User: The target is a putative zinc ribbon domain-containing protein from Bacteroidota.

Target sequence: MKTTDMNICQNCGIPIRSMSDFGTYADGSANTDYCFDCYQDGLFTDHIITLEEKMARNIAIAQKLGMTRSKAHQMAKSKLRGLSRWHKSRKKVSSKKKEQGDT

Starting binder: NQEEEEEKKEVKRLIKETKDLLDFLALNYGGESEKFINFSDKLLKLIRKKGGLSLKEKREKLKELKKEIEKNIKIVDKKEKNQ

All structures and binding effects here are computed, and would take experiments to confirm.

Does mutating the binder's Lys16 to Arg hurt or help binding?

Advisor: It hurts predicted binding. Lys16, in the first helix, has no consistent partner. Arg forms a salt bridge with target Asp46 but also lies against the positively charged target Arg57. The binder shifts and loses contacts elsewhere, which may outweigh the new bridge. The starting design remains the current lead.

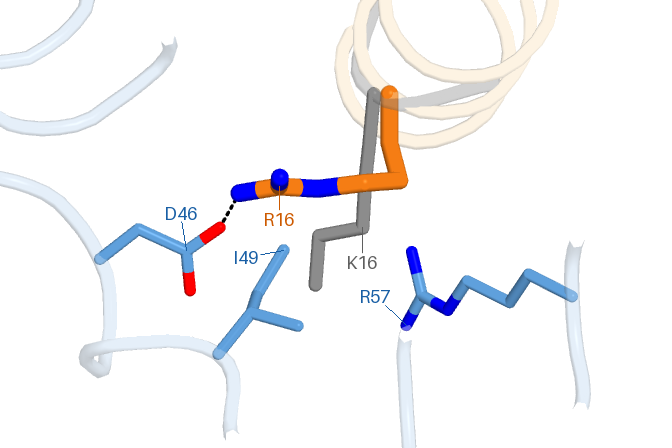
Lys16 to Arg, with the old binder overlaid on the new pose, the old side chain gray, the new one orange, and target Asp46, Ile49 and Arg57 blue. The close-ups each come from a single predicted structure, whose polar contacts are dashed; the description keeps to bonds found in a majority of the models.

User: True or false: the Asp23 to Gly variant would outperform the current lead.

Advisor: True, it is predicted to bind better. Asp23, in the first helix, rests against target Cys12, whereas Gly only grazes target Cys12 and Ile14. Removing a charged group from this largely nonpolar spot plausibly eases the fit. This becomes the current lead.

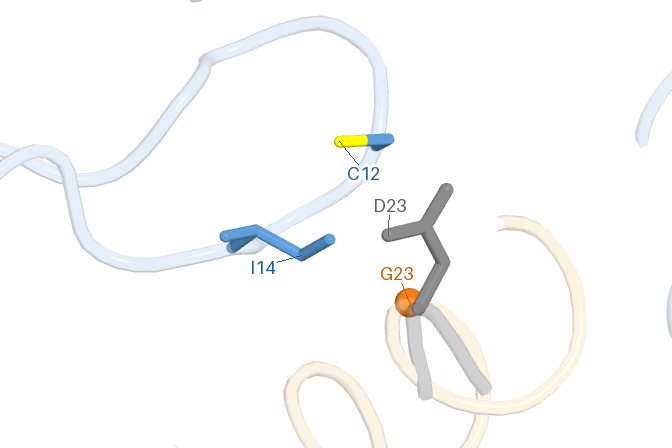
Asp23 to Gly, with target Cys12 and Ile14.

User: Would I regret ordering Lys16 to Arg, Ile47 to Val and Asn72 to Glu together?

Advisor: No, predicted binding improves. The binder repositions, and Val47 in its second helix meets target Phe36 and Asp37, where Ile had no lasting contact. Binder Arg16 leans on target Arg57 despite their like charges, while binder position 72 stays off the interface. Arg16 hurt on its own earlier, so Val47 is a tempting explanation, but this round doesn't isolate it. All three mutations carry forward.

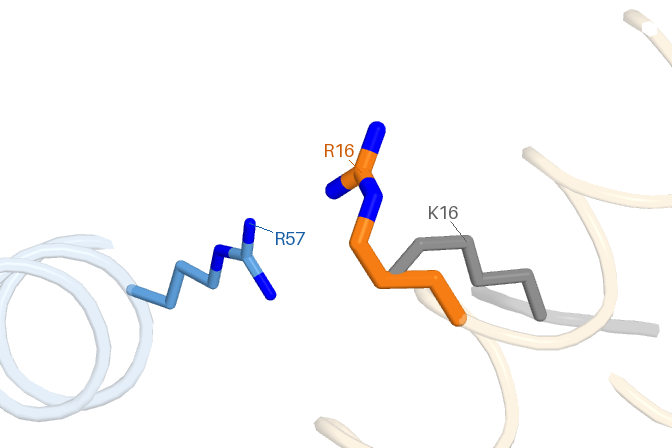
Lys16 to Arg, with target Arg57.

User: Does combining Ile15 to Val, Leu22 to Asp and Phe24 to Leu hurt or help?

Advisor: It hurts, by prediction. In the binder's first helix, position 15 loses its faint contact with target Asp37, Asp22 only skims the target Ile14 that Leu covered, and Leu24 misses target Ile61 and Leu65, which Phe reached. The pose also moves. Poorer hydrophobic packing is a likely cause, though the mutations can't be judged separately. None is kept.

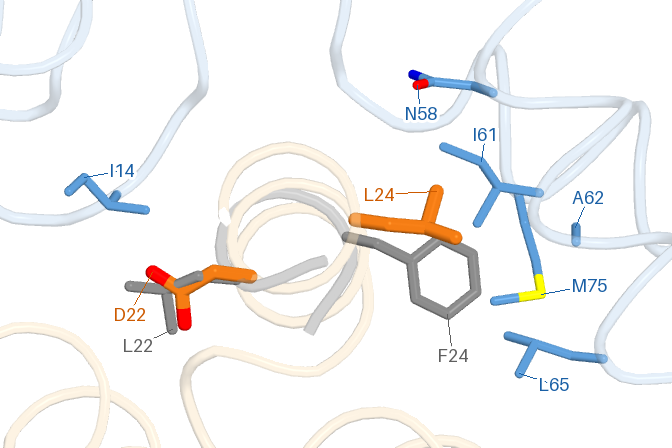
Phe24 to Leu and Leu22 to Asp, with target Ile14, Asn58, Ile61, Ala62, Leu65 and Met75.

User: True or false: Arg16 to Val, Asp20 to Asn and Leu44 to Ala together would beat the current lead.

Advisor: False, the variant is expected to bind far worse. Binder Val16 lets go of target Arg57, and binder Asn20 lacks the salt bridge Asp made with that arginine. In the binder's second helix, Ala44 gives up leucine's contacts with target Ile14, Asp21 and Cys35, and the pose changes. Losing charge pairing and packing together probably explains the drop, and the current lead stands.

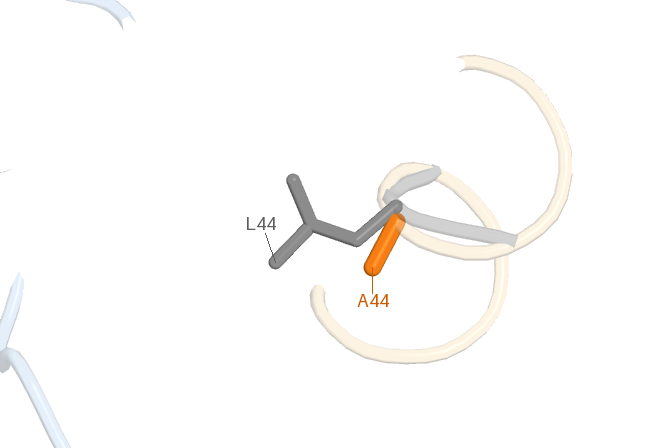
Leu44 to Ala, with the old binder overlaid on the new pose and no target residue near enough to draw.

User: Is Leu43 to Tyr something I'd regret ordering?

Advisor: Probably; modelled binding gets worse. Leu43, in the second helix, has no regular target contact, while Tyr reaches target Asp37. Other contacts rearrange, with binder Lys19 leaving target Cys38 and binder Leu27 leaving target Gly13. The larger ring may disturb more than it adds, so Leu stays.

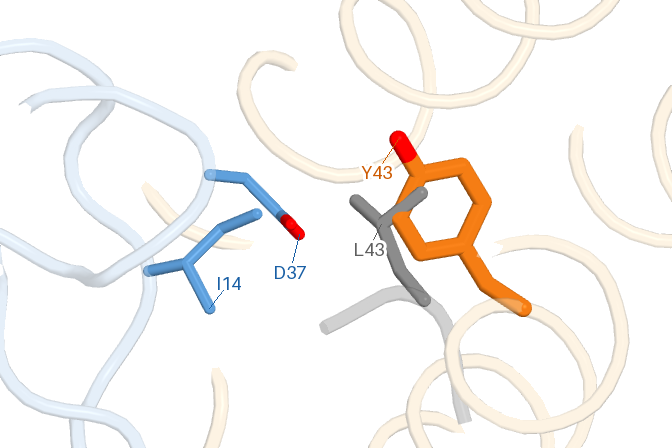
Leu43 to Tyr, with target Ile14 and Asp37.

User: Say whether Ser40 to Lys hurts or helps.

Advisor: It hurts predicted binding badly. Ser40, in the second helix, sits against target Pro15 and hydrogen bonds to its backbone. Lys trades this for a salt bridge with target Asp21, and binder Leu44 loses target Ile14. A long, charged side chain seems ill suited to so close an approach, and Ser is retained.

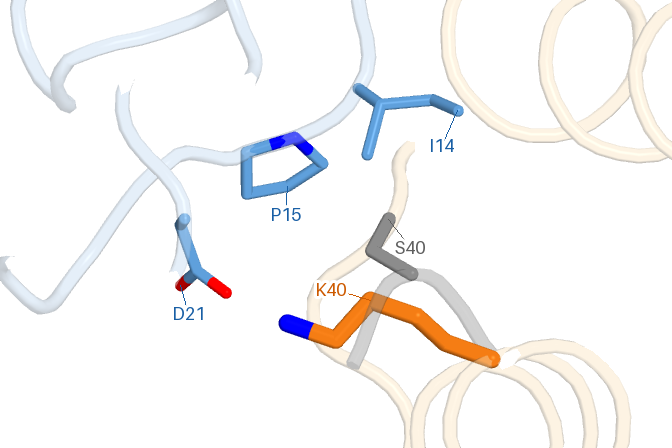
Ser40 to Lys, with target Ile14, Pro15 and Asp21.

User: True or false: a variant with Leu22 to Met, Leu27 to Glu and Lys81 to Tyr would outperform the current lead.

Advisor: False, it is predicted to fall far behind. Binder Leu27 lies against target Gly13, Lys79 and Leu83. In a shifted pose, Glu instead meets target Met75 and hydrogen bonds to target Ser78 and the Lys79 backbone. Binder Met22 still covers target Ile14, and binder Tyr81 loses a light touch on target Leu65. Putting charge in place of Leu27 may be costly, but that is not tested alone. The set is dropped.

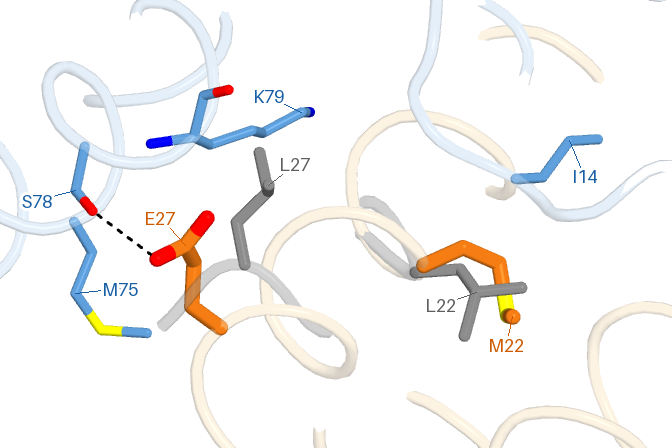
Leu27 to Glu and Leu22 to Met, with the old binder overlaid on the new pose and target Ile14, Met75, Ser78 and Lys79.

User: Would I regret ordering Thr18 to Val?

Advisor: Probably; computed binding gets much worse. Neither side chain at this first-helix position has a stable target contact. Binder Asp20 switches its salt bridge from target Arg57 to Lys54, but the contacts don't explain so large a loss. Thr stays.

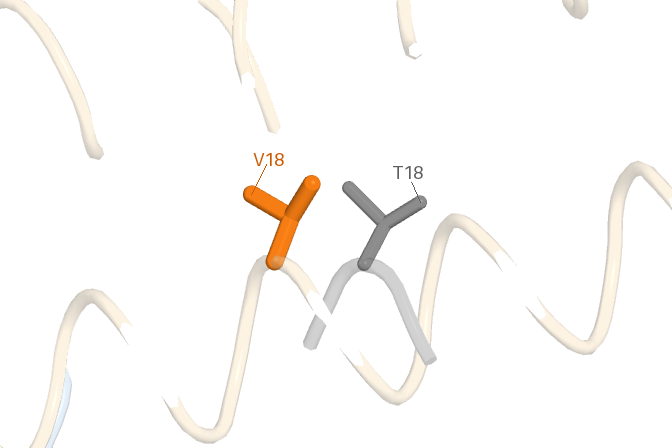
Thr18 to Val, with no target residue near enough to draw.

User: Does Phe24 to Tyr hurt or help?

Advisor: It hurts in the predictions. Phe24 nestles among target Asn58, Ile61, Ala62, Leu65 and Met75. Tyr hydrogen bonds to the target's Asn58 backbone and reaches its Ala76 and Lys79, but leaves its Ile61 and Leu65. The hydroxyl may draw the ring away from hydrophobic partners that suit it better. Phe is kept.

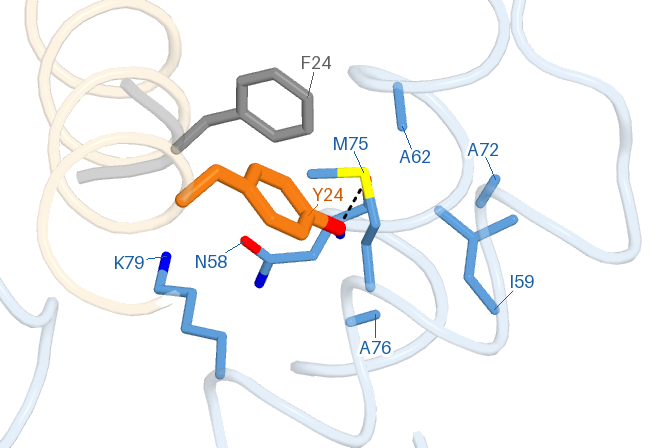
Phe24 to Tyr, with target residues including Asn58, Ala62, Met75, Ala76 and Lys79.

User: True or false: Gly31 to Val, Glu32 to Tyr and Arg48 to Ile together would beat the current lead.

Advisor: False, predicted binding is far weaker. Binder Arg48 hydrogen bonds to the backbone of target Ser20 and lies along target Phe36, whereas Ile touches target Asp21 instead. In the binder's loop, Val31 meets target Ile8 where Gly brushed target Pro15, and position 32 stays on target Met6. Either the lost arginine contacts or the altered loop could be responsible. None carries forward.

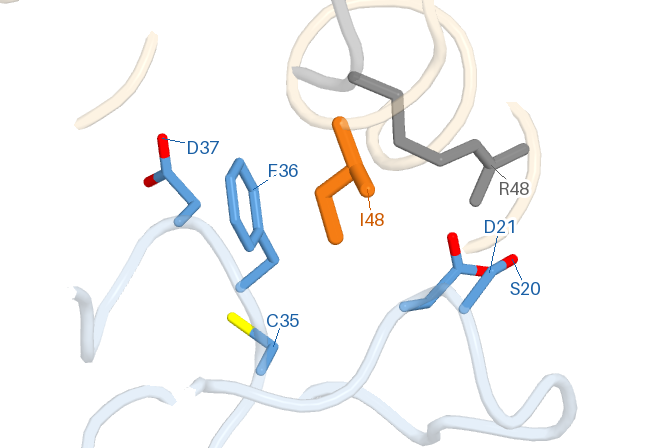
Arg48 to Ile, with the old binder overlaid on the new pose and target Ser20, Asp21, Cys35, Phe36 and Asp37.

User: Is Gly31 to Met an order I'd regret?

Advisor: Probably; binding is expected to weaken. Met replaces glycine's glancing contact with target Pro15 by resting on target Ile8. The binder moves, and its Lys19 and Leu27 lose target Cys38 and Gly13, respectively. The new contact apparently doesn't repay that rearrangement, so the current lead is unchanged.

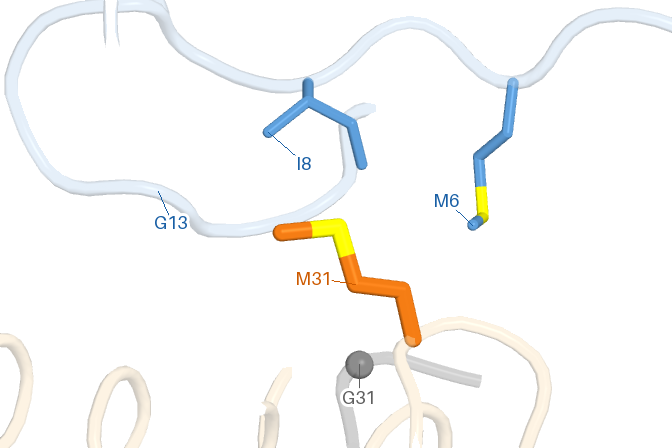
Gly31 to Met, with target Met6, Ile8 and Gly13.

User: Say whether Gly31 to Ala hurts or helps.

Advisor: It hurts predicted binding severely. Ala also exchanges target Pro15 for Ile8, and binder Asp20 loses its salt bridge with target Arg57. Since little Ala fares worse than Met, bulk alone is an unlikely cause. The loop may need a backbone shape that glycine adopts most easily, and Gly stays.

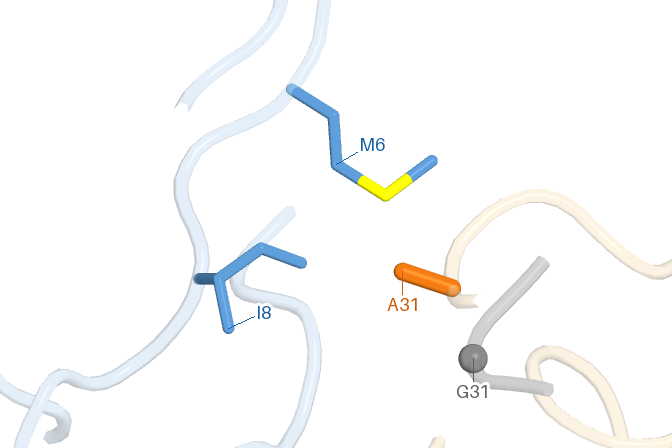
Gly31 to Ala, with target Met6 and Ile8.

User: True or false: Asp41 to Arg would outperform the current lead.

Advisor: True, it is modelled to bind better. Asp41, in the second helix, holds a negative charge near target Asp21. Arg makes only light contact with target Ser18 and Asp21, so the gain probably reflects relief of repulsion more than a new bond. Binder Ala26 also picks up target Pro15. This becomes the current lead.

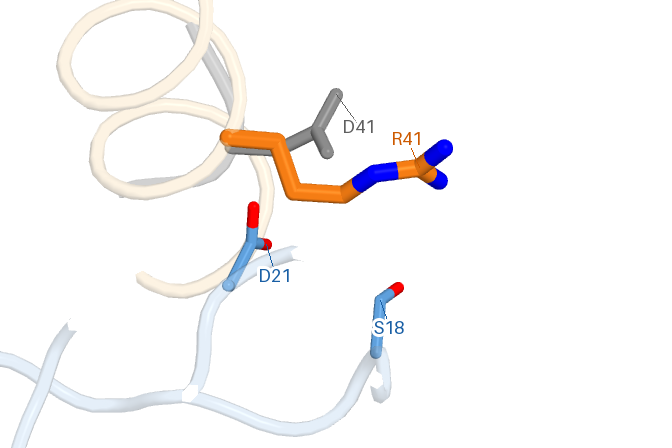
Asp41 to Arg, with target Ser18 and Asp21.

User: With binder Arg41 in place, would I regret ordering Leu43 to Tyr?

Advisor: Probably; predicted binding declines again. Leu just brushes target Ile14, while Tyr touches and hydrogen bonds to target Asp37. As before, binder Lys19 loses target Cys38, suggesting that the ring unsettles the lysine, which also pairs with target Asp37. Leu remains.

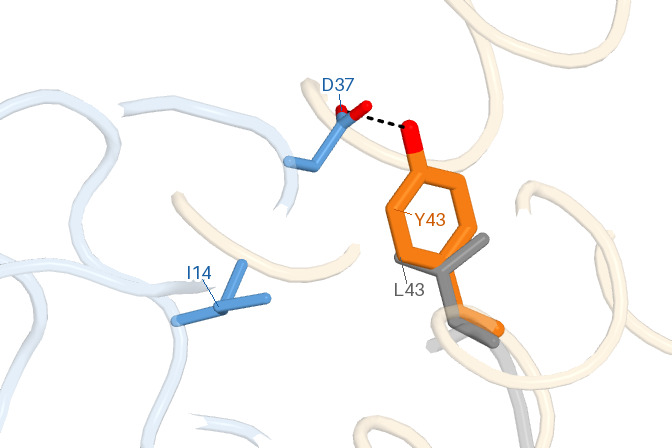
Leu43 to Tyr, with target Ile14 and Asp37.

User: Does Ser40 to Lys hurt or help in this background?

Advisor: It hurts greatly, by prediction. Lys keeps the hydrogen bond to the target's Pro15 backbone and adds contact with target Ile14. However, the binder is displaced, its Lys19 losing target Cys12 and Cys38 and its Phe24 losing target Met75. Across both rounds, lysine's size or charge is a better explanation than a missing hydrogen bond. Ser stays.

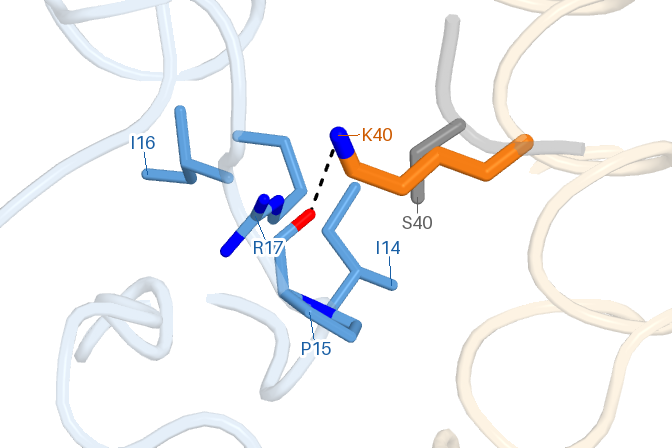
Ser40 to Lys, with target Ile14, Pro15, Ile16 and Arg17.

User: Which design comes out best overall?

Advisor: The one carrying Lys16 to Arg, Asp23 to Gly, Asp41 to Arg, Ile47 to Val and Asn72 to Glu. It is predicted to bind far better than the start, with a confidently modelled interface.

Its sequence: NQEEEEEKKEVKRLIRETKDLLGFLALNYGGESEKFINFSRKLLKLVRKKGGLSLKEKREKLKELKKEIEKEIKIVDKKEKNQ

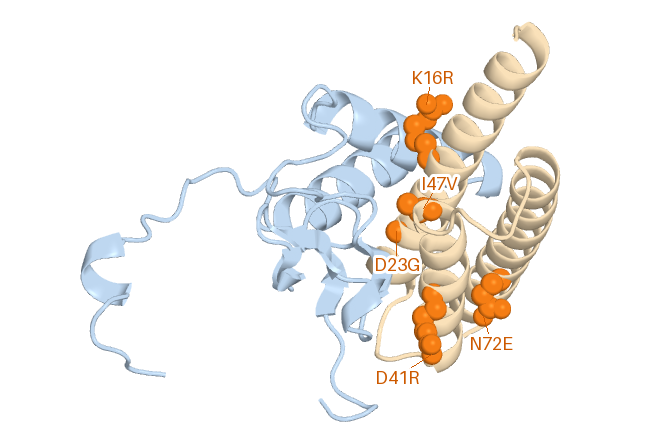
The whole final complex, with the target pale blue, the binder pale orange and side chains that differ from the start as orange spheres.

User: What does this target want from a binder?

Advisor: In the binder's first helix, the predictions favor Phe24 on the target's hydrophobic patch of Ile61, Leu65 and Met75, and Gly over Asp at position 23, facing target Cys12. Binder Leu22 and Leu27 add nonpolar contact, though they are varied only in combinations. Binder Lys19 and Asp20 supply opposite charges for target Asp37 and Arg57.

In the binder's second helix, they favor a small Ser40 against the backbone of target Pro15, and Arg over Asp at position 41, near target Asp21. Combined mutations also point to hydrophobic Leu44 and Val47 and a long, hydrogen-bonding Arg48 on the binder, around target Ser20, Phe36 and Asp37.

The predictions argue against replacing binder Gly31, and against Tyr at binder positions 24 or 43, Lys at 40 and Val at 18. Added salt bridges and hydrogen bonds often accompany weaker predicted binding here, so the favored approach is to remove poorly placed charges while preserving the close hydrophobic fit.